The target was diphthamide biosynthesis protein 3 from Alveolata.

Target sequence: MIVESNYKAVETFDVIYEEVNLIDFEFDESIKTFFYPCPCGDIFEVTLEDLFKGENILKCPSCSLTIKILYTPEELHKYT

Starting nanobody, numbered sequentially like the target: QLQLVESGGGLVQAGGSLRLSCTASGSPLIMGWFRQGPGKEREFVAVILSRSLTTYYVDSVKGRFTISRDNAKNTLYLQMNSLKSEDTAVYYCAAYSPLRPRFAYWGKGTRVTVSS

The two are predicted to dock like this:
């Protein structure tokens, strides 16, 4: 859907608010999920599974900010 | 069940300082302060992570408020300097939960009144 694609691209802005090292995330082992706070007061989250799928750009659930997660494959595998 | 107990609220003159404390019965991964002013909705003030100690603040308090935590004592602090009348609110300690919503644990609050 061409209009949806153009509108979606504009909404993402292609601008990363912050690049964050994986080591700086809080990790909850019980649900295999990484957490990092957003300046708006909400929390970015991503599962270990989704990081293995390459989902390293996170959008805040409440606002328009995005962050990029920095890690090596070696670092990621340490959580397995 | 995680318990959170705030203290340190009170009456202070504009321009003054106050330090809030919150003792937790455990070690939550993320803790923060929220506040609710008269006739207003609850708003985010500051958040801190347990390991990296990364912090974020709402714009209106940047440079005036400092969040910190002492993990050995399971205690969260909010140092409030250069207080303004608009900082008058009930301040709530909040903590991470693995359940939704992620900030599911709350204290009863401590009142801060800033007089002119």
């Amino acid at each position: 859907m061409i209009v949806e694609s153009n509108y979606k691209a504009v909404e993402t802005f292609d601008v990363i608010y912050e690049e964050v090292n994986l080591i700086d995330f809080e990790f909850d082992e019980s649900i295999k999920t990484f957490f990092y706070p957003c300046p708006c007061g909400d929390i970015f989250e991503v599962t270990l599974e989704d990081l293995f799928k390459g989902e390293n750009i996170l959008k805040c659930p409440s606002c328009s900010l995005t962050i990029k997660i920095l890690y090596t494959p070696e670092e990621l595998h340490k959580y397995t | 069940q995680l318990q959170l107990v705030e203290s340190g609220g009170g009456l202070v003159q504009a321009g003054g300082s106050l330090r809030l404390s919150c003792t937790a019965s455990g070690s939550p991964l993320i803790m923060g302060w929220f506040r609710q002013g008269p006739g207003k909705e609850r708003e985010f003030v500051a958040v801190i992570l347990s390991r990296s100690l990364t912090t974020y603040y709402v714009d209106s308090v940047k440079g005036r408020f400092t969040i910190s935590r002492d993990n050995a004592k399971n205690t969260l602090y909010l140092q409030m300097n250069s207080l303004k009348s608009e900082d008058t609110a009930v301040y709530y300690c909040a903590a991470y939960s693995p359940l939704r919503p992620r900030f599911a644990y709350w204290g009863k609050g401590t009142r801060v009144t800033v007089s002119s």

Every structure and binding outcome described here was predicted by computation, and none was measured.

## Mutant 1: Phe103Val

Predicted affinity fell with Phe103Val. The binder's phenylalanine had rested against target Ile43, and the mutant could not be placed reliably on the target. Valine was probably too short to preserve this hydrophobic contact.

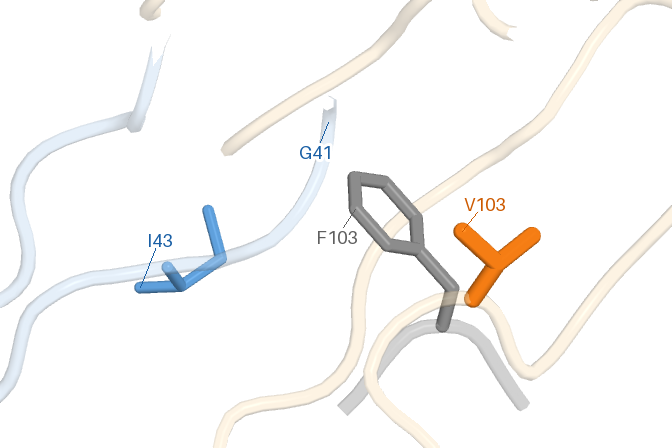
Phe103Val near target Gly41 and Ile43, with the old side chain in gray, the new one in orange and target residues in blue. Only one of the repeated predictions is pictured each time, with dashes for its possible hydrogen bonds; the description keeps to bonds found in a majority of the models.

## Mutant 2: Val47Leu

Val47Leu was predicted to impair binding severely. Valine had packed against target Pro37, whereas leucine gave no dependable complex. Since both are hydrophobic, the longer leucine may simply have had the wrong shape for the space.

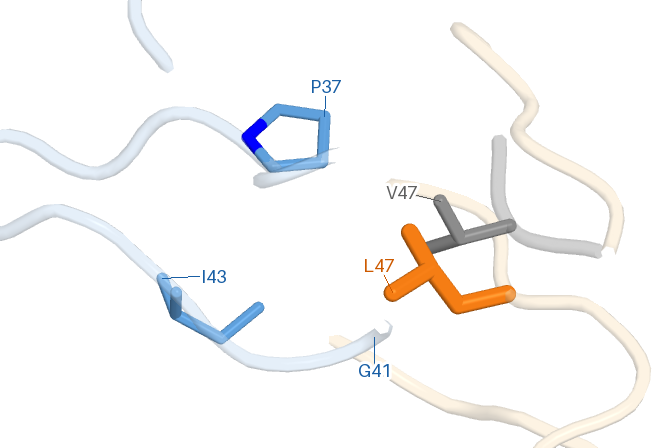
Val47Leu beside target Pro37, Gly41 and Ile43.

## Mutant 3: Phe103Trp

With Phe103Trp, predicted binding was improved, and this mutant became the working design. Tryptophan kept the contact with target Ile43 and added a hydrogen bond to the backbone of target Gly41. Its indole NH, a donor that phenylalanine and valine lack, plausibly explained the gain. Elsewhere, binder Tyr96 switched its hydrogen bond from target Asp28 to Glu45, and binder Pro98 met target Ile31.

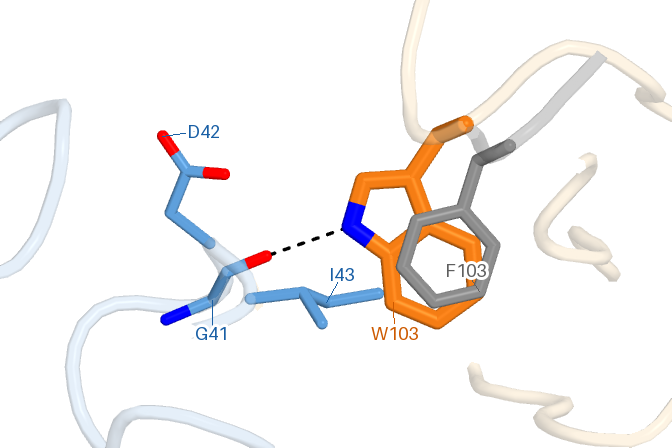
Phe103Trp with target Gly41, Asp42 and Ile43.

## Mutant 4: Arg51Tyr, Thr54Ala, Arg102Tyr and Trp103Ser

Together, Arg51Tyr, Thr54Ala, Arg102Tyr and Trp103Ser were computed to be highly unfavorable. In the binder, Arg51 had bonded through its backbone to target Glu26, Thr54 had touched target Tyr36, Arg102 had formed a salt bridge with target Asp42, and Trp103 had engaged target Gly41 and Ile43. No reliable complex emerged, and the effects of lost charge and lost bulk could not be separated.

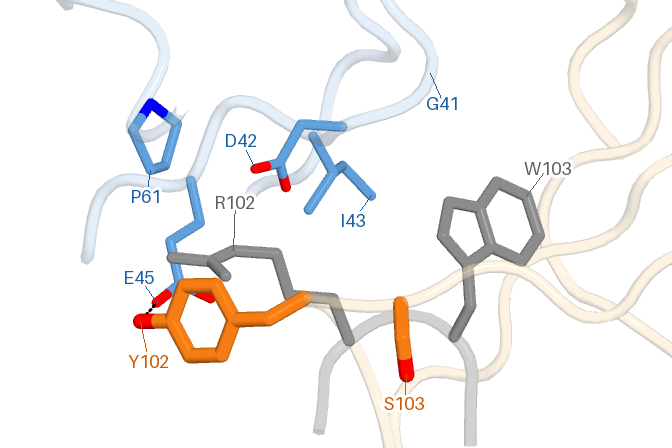
Arg102Tyr and Trp103Ser among target Gly41, Asp42, Ile43, Glu45 and Pro61.

## Mutant 5: Tyr96Arg

Computed binding went down sharply with Tyr96Arg. Tyrosine had lain against target Phe35 and Ile43 while hydrogen-bonding to Glu45. Arginine could in principle pair with that glutamate, but the mutant's placement was uncertain, suggesting that a flexible, charged chain could not replace the ring.

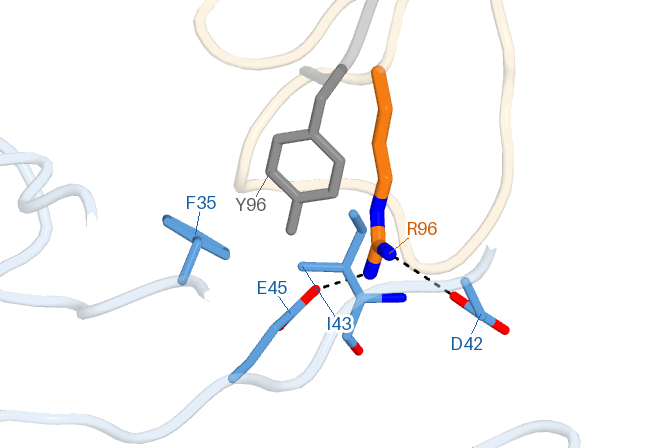
Tyr96Arg with target Phe35, Asp42, Ile43 and Glu45.

## Mutant 6: Thr54Asn

Thr54Asn reduced predicted binding. Threonine had packed against target Tyr36, whereas asparagine only grazed target Asp24. Binder Ile30 gained contact with target Phe35, but binder Ser50 lost its backbone hydrogen bond to target Glu26. The more polar amide was probably a poorer partner for the tyrosine ring.

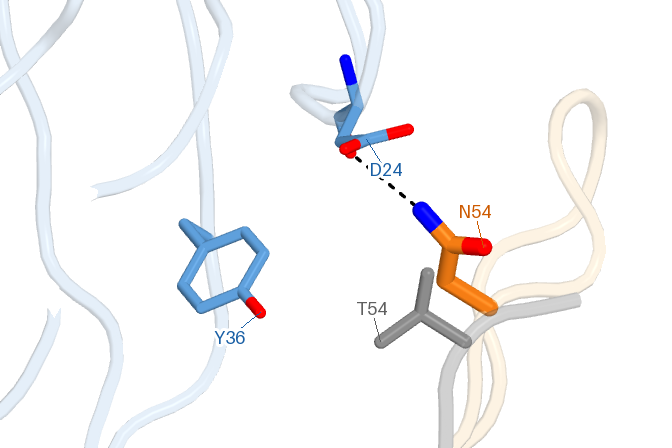
Thr54Asn near target Asp24 and Tyr36.

## Mutant 7: Pro101Ser

Predicted affinity rose with Pro101Ser, which was carried forward. Proline had made no consistent contact, while serine hydrogen-bonded to target Glu45. Binder Ile30 also reached target Phe35, although binder Leu49 lost its contact with target Tyr36, binder Pro98 its contact with target Ile31, and binder Ser50 a hydrogen bond to target Glu26. Either the new bond or release from proline's backbone constraint could have outweighed these losses.

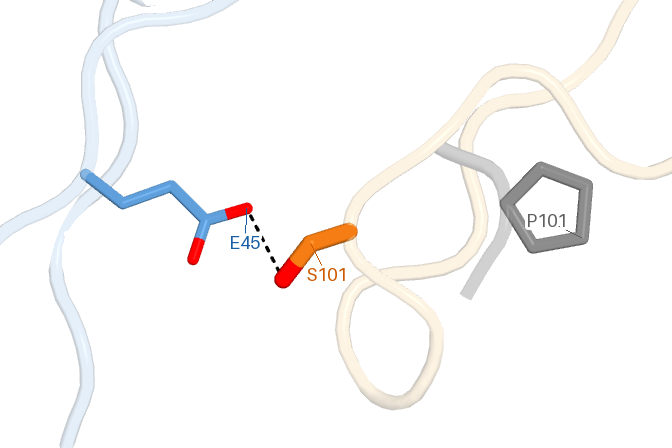
Pro101Ser and target Glu45, with the previous binder superimposed on the new pose.

## Mutant 8: Leu49Asp

Leu49Asp caused a large fall in predicted affinity. Leucine had sat against target Glu26 and Pro37, and the mutant had no well-defined binding mode. Aspartate presumably removed nonpolar packing while bringing a negative charge close to the glutamate.

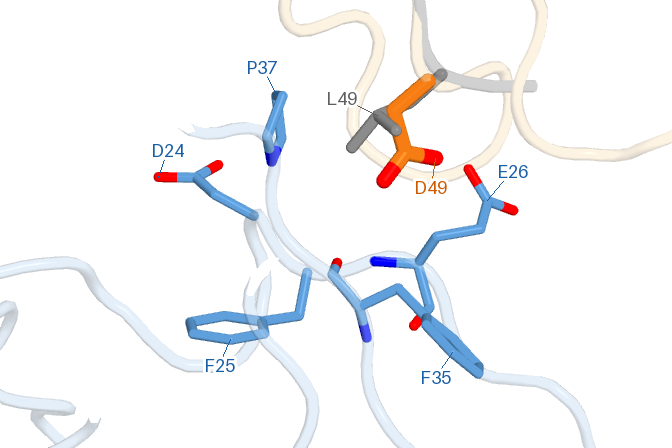
Leu49Asp superimposed on the earlier design's pose, near target Asp24, Glu26 and Pro37.

## Mutant 9: Ile30Tyr

Predicted binding was greatly reduced by Ile30Tyr. Isoleucine had contacted target Phe35 and Ile43, the same hydrophobic patch used by binder Tyr96. Another large ring may have crowded this site, although no trustworthy structure was obtained to show it.

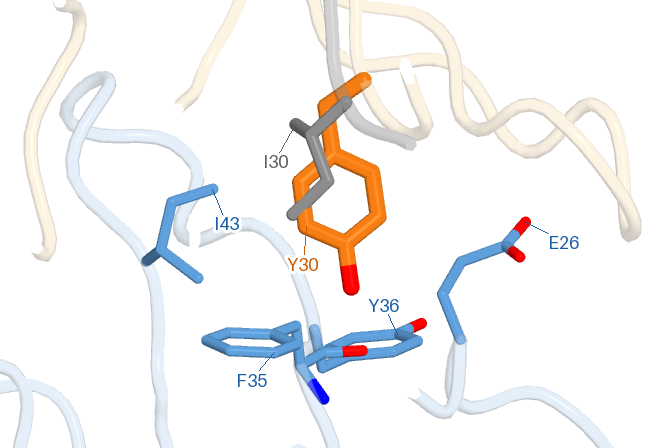
Ile30Tyr with target Glu26, Phe35, Tyr36 and Ile43.

## Mutant 10: Leu49Asn

Leu49Asn was computed to be strongly unfavorable. Leucine's packing against target Glu26 and Pro37 gave way to an uncertain binding arrangement. Because asparagine is neutral, charge repulsion could not explain both this result and that of aspartate; lost hydrophobic surface was the likelier shared cause.

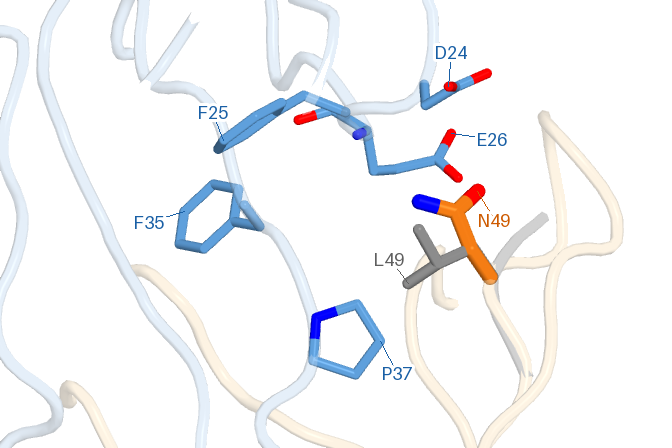
Leu49Asn overlaid on the earlier design's pose, near target Glu26, Phe35 and Pro37.

## Mutant 11: Tyr96Leu

With Tyr96Leu, predicted affinity fell steeply. Leucine still touched target Phe35 and Ile43 but could not hydrogen-bond to Glu45. Binder Thr54 and Tyr56 also lost packing against target Tyr36 and Pro39, respectively, and new contacts with target Glu26 and Gly41 did not compensate. Taken with the arginine mutant, this suggested that the site needed both ring and hydroxyl.

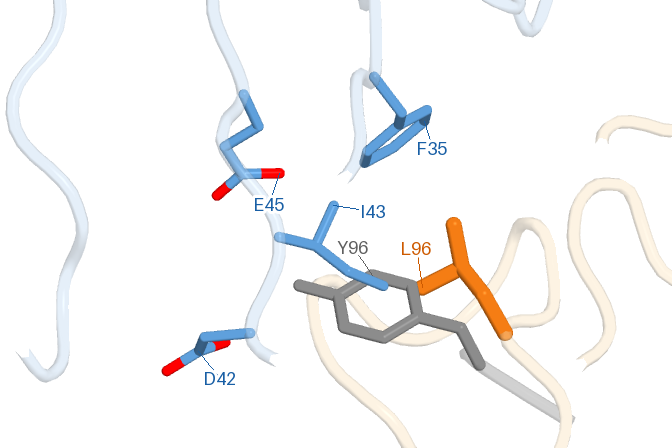
Tyr96Leu beside target Phe35, Asp42, Ile43 and Glu45.

## Mutant 12: Leu49His

Leu49His was predicted to impair binding greatly. Where leucine had covered target Glu26 and Pro37, histidine yielded no credible complex. Its polar ring was apparently no substitute for a hydrocarbon side chain, despite being larger than aspartate or asparagine.

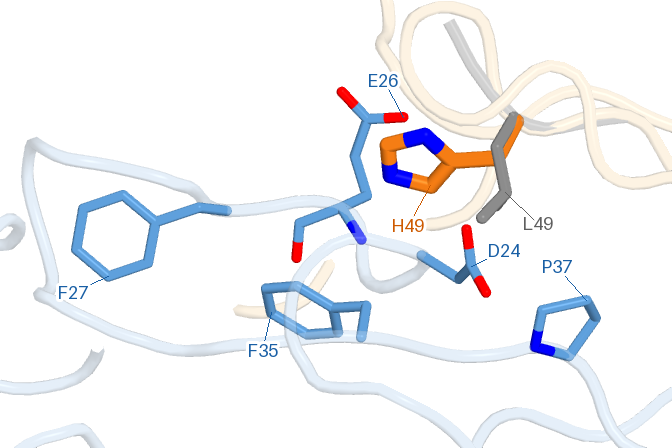
Leu49His placed on the earlier design's pose, near target Glu26, Phe27, Phe35 and Pro37.

## Mutant 13: Leu49Phe

Computed binding went down with Leu49Phe, though less than with the polar replacements. Phenylalanine retained target Glu26 and Pro37 and reached Phe35 and Tyr36, while binder Ser52 gained hydrogen bonds to target Glu26. However, binder Thr54 and Tyr56 lost their packing against target Tyr36, and Tyr56 lost its bond to target Glu18. The larger ring seemed to gain contacts at its neighbors' expense.

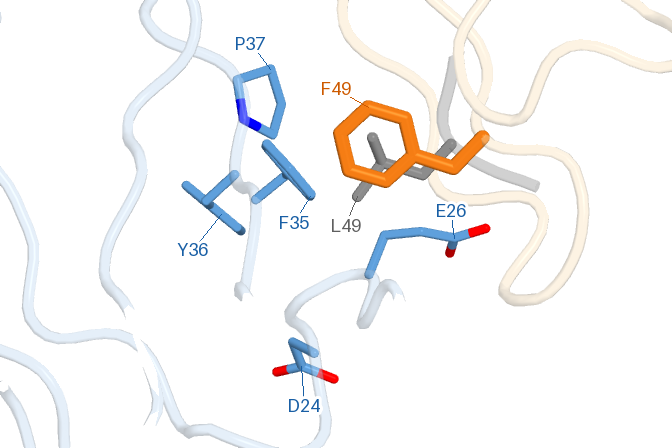
Leu49Phe among target Glu26, Phe35, Tyr36 and Pro37.

## Mutant 14: Leu29Asp

Leu29Asp sharply reduced predicted binding. Leucine had lain along target Glu26 and Asp28, whereas aspartate put its own negative charge near Glu26. Repulsion probably outweighed the hydrogen bond that binder Ser50 regained with that glutamate.

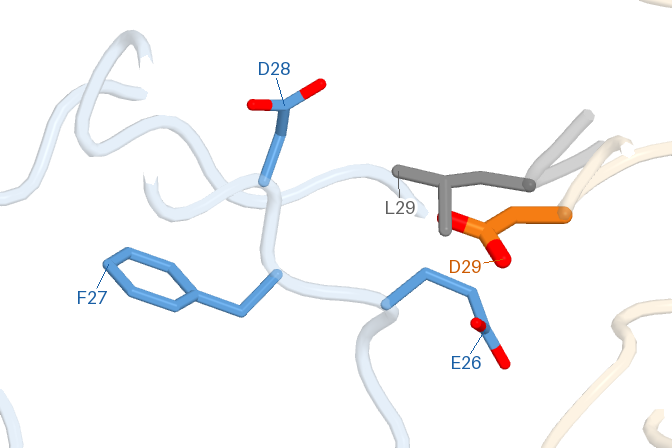
Leu29Asp with target Glu26, Phe27 and Asp28.

## Mutant 15: Thr54Val

Thr54Val was computed to be favorable and entered the working design. Valine, which has a methyl in place of threonine's hydroxyl, kept the contact with target Tyr36. Binder Ser50 regained a hydrogen bond to target Glu26, and binder Arg51 bonded to the backbone of target Ile23 and Phe25. A preference for nonpolar surface beside the tyrosine would fit both this gain and the loss with asparagine.

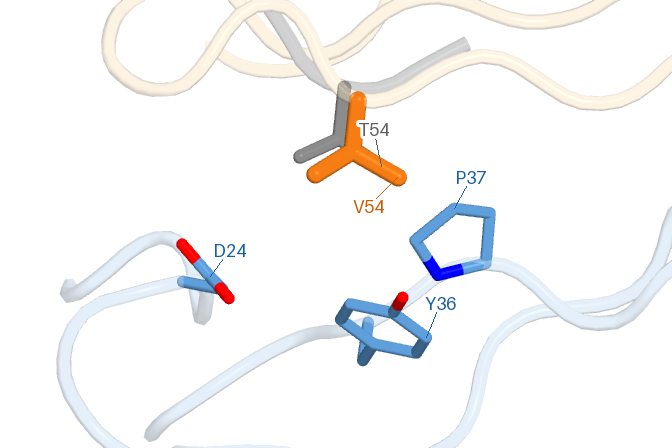
Thr54Val near target Asp24, Tyr36 and Pro37.

## Mutant 16: Leu29Met, Ser50Lys, Tyr56Phe and Ser101Gly

Computed binding went up when Leu29Met, Ser50Lys, Tyr56Phe and Ser101Gly were combined, and all were retained. Methionine kept contact with target Glu26 and Asp28 and extended to Phe35. Lysine bonded to target Glu26 through its backbone, replacing serine's side-chain bond, and its charge may have suited the acidic surroundings. Phenylalanine gave up the hydrogen bond to target Glu18 but added Tyr17 to its packing against target Tyr36, Pro37 and Pro39.

Glycine only brushed target Glu45, where serine had hydrogen-bonded, and binder Trp103 lost contact with target Ile43. Broader hydrophobic packing may have offset these losses, but no single mutation could be credited.

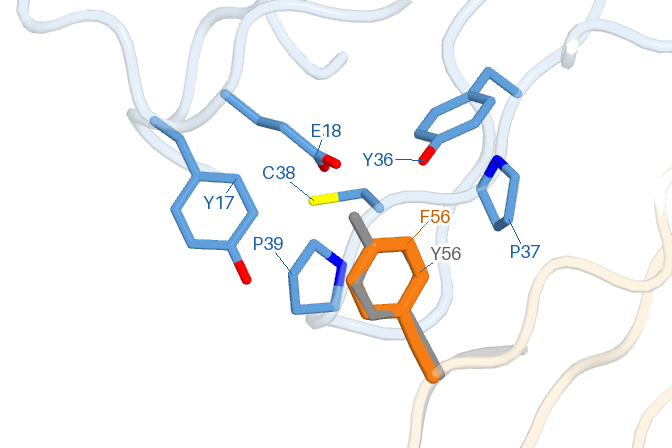
Tyr56Phe with target Tyr17, Glu18, Tyr36, Pro37 and Pro39.

## Mutant 17: Val47Met, Tyr96Phe, Pro98Leu and Trp103Tyr

Predicted affinity fell far with the combination of Val47Met, Tyr96Phe, Pro98Leu and Trp103Tyr. Binder Val47 had packed against target Pro37, and binder Pro98 against target Asp28 and Phe35. Binder Tyr96 and Trp103 had hydrogen-bonded to target Glu45 and Gly41, respectively. Crowding and altered hydrogen bonding were both plausible causes, but the complex was too uncertain to distinguish them.

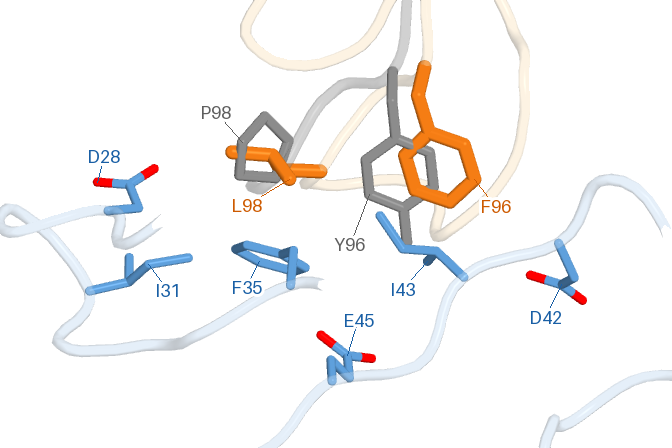
Pro98Leu and Tyr96Phe near target Asp28, Ile31, Phe35, Ile43 and Glu45.

## Mutant 18: Leu49His

Retested in the updated working design, Leu49His again greatly reduced predicted binding. Leucine had still been resting against target Glu26 and Pro37, and the histidine mutant once more lacked a reliable placement. The intervening mutations had apparently not relaxed the need for a hydrophobic residue here.

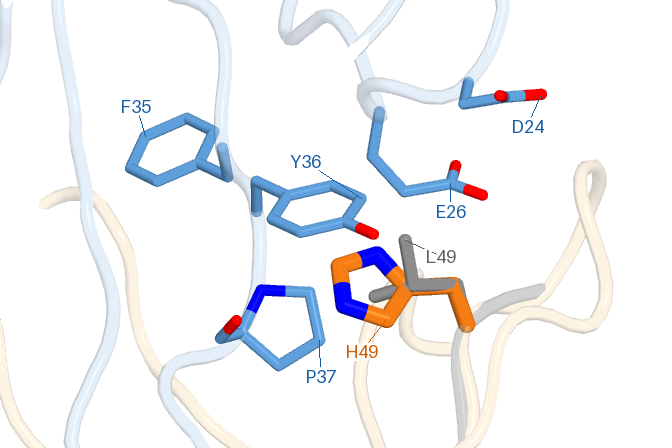
Leu49His overlaid on the earlier design's pose, near target Glu26, Phe35, Tyr36 and Pro37.

## The resulting design and the target's preferences

The best design overall was mutant 16, which differed from the start by Leu29Met, Ser50Lys, Thr54Val, Tyr56Phe, Pro101Gly and Phe103Trp. Its predicted binding was greatly improved, and its interface was modelled with confidence.

Final sequence: QLQLVESGGGLVQAGGSLRLSCTASGSPMIMGWFRQGPGKEREFVAVILKRSLVTFYVDSVKGRFTISRDNAKNTLYLQMNSLKSEDTAVYYCAAYSPLRGRWAYWGKGTRVTVSS

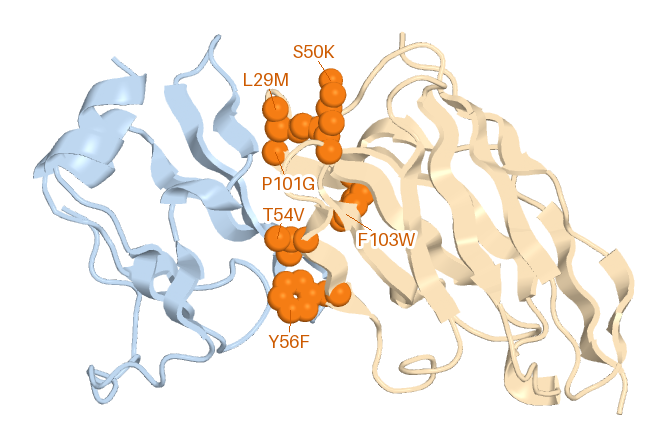
The final complex, with the target in pale blue, the binder in pale orange and side chains that differ from the start as orange spheres.

The predictions favored closely fitted hydrophobic side chains over target Phe35, Tyr36, Pro37 and Ile43. The binder supplied these through Ile30, Val47, Leu49 and Val54, with an aromatic ring at position 56 and leucine or methionine at 29. Around this core, the favored designs made hydrogen bonds from binder Tyr96 to target Glu45, from binder Trp103 to the backbone of target Gly41, and from binder residues 50 to 52 to the target stretch from Ile23 to Glu26. Binder position 101 accommodated serine or glycine, although glycine was tested only in combination.

The predictions argued against aspartate near target Glu26, polar residues at binder position 49, asparagine at 54, valine at 103 and replacement of Tyr96. Hydrophobicity alone was not sufficient, since the larger side chains tried at binder positions 30, 47 and 49 all lowered predicted affinity.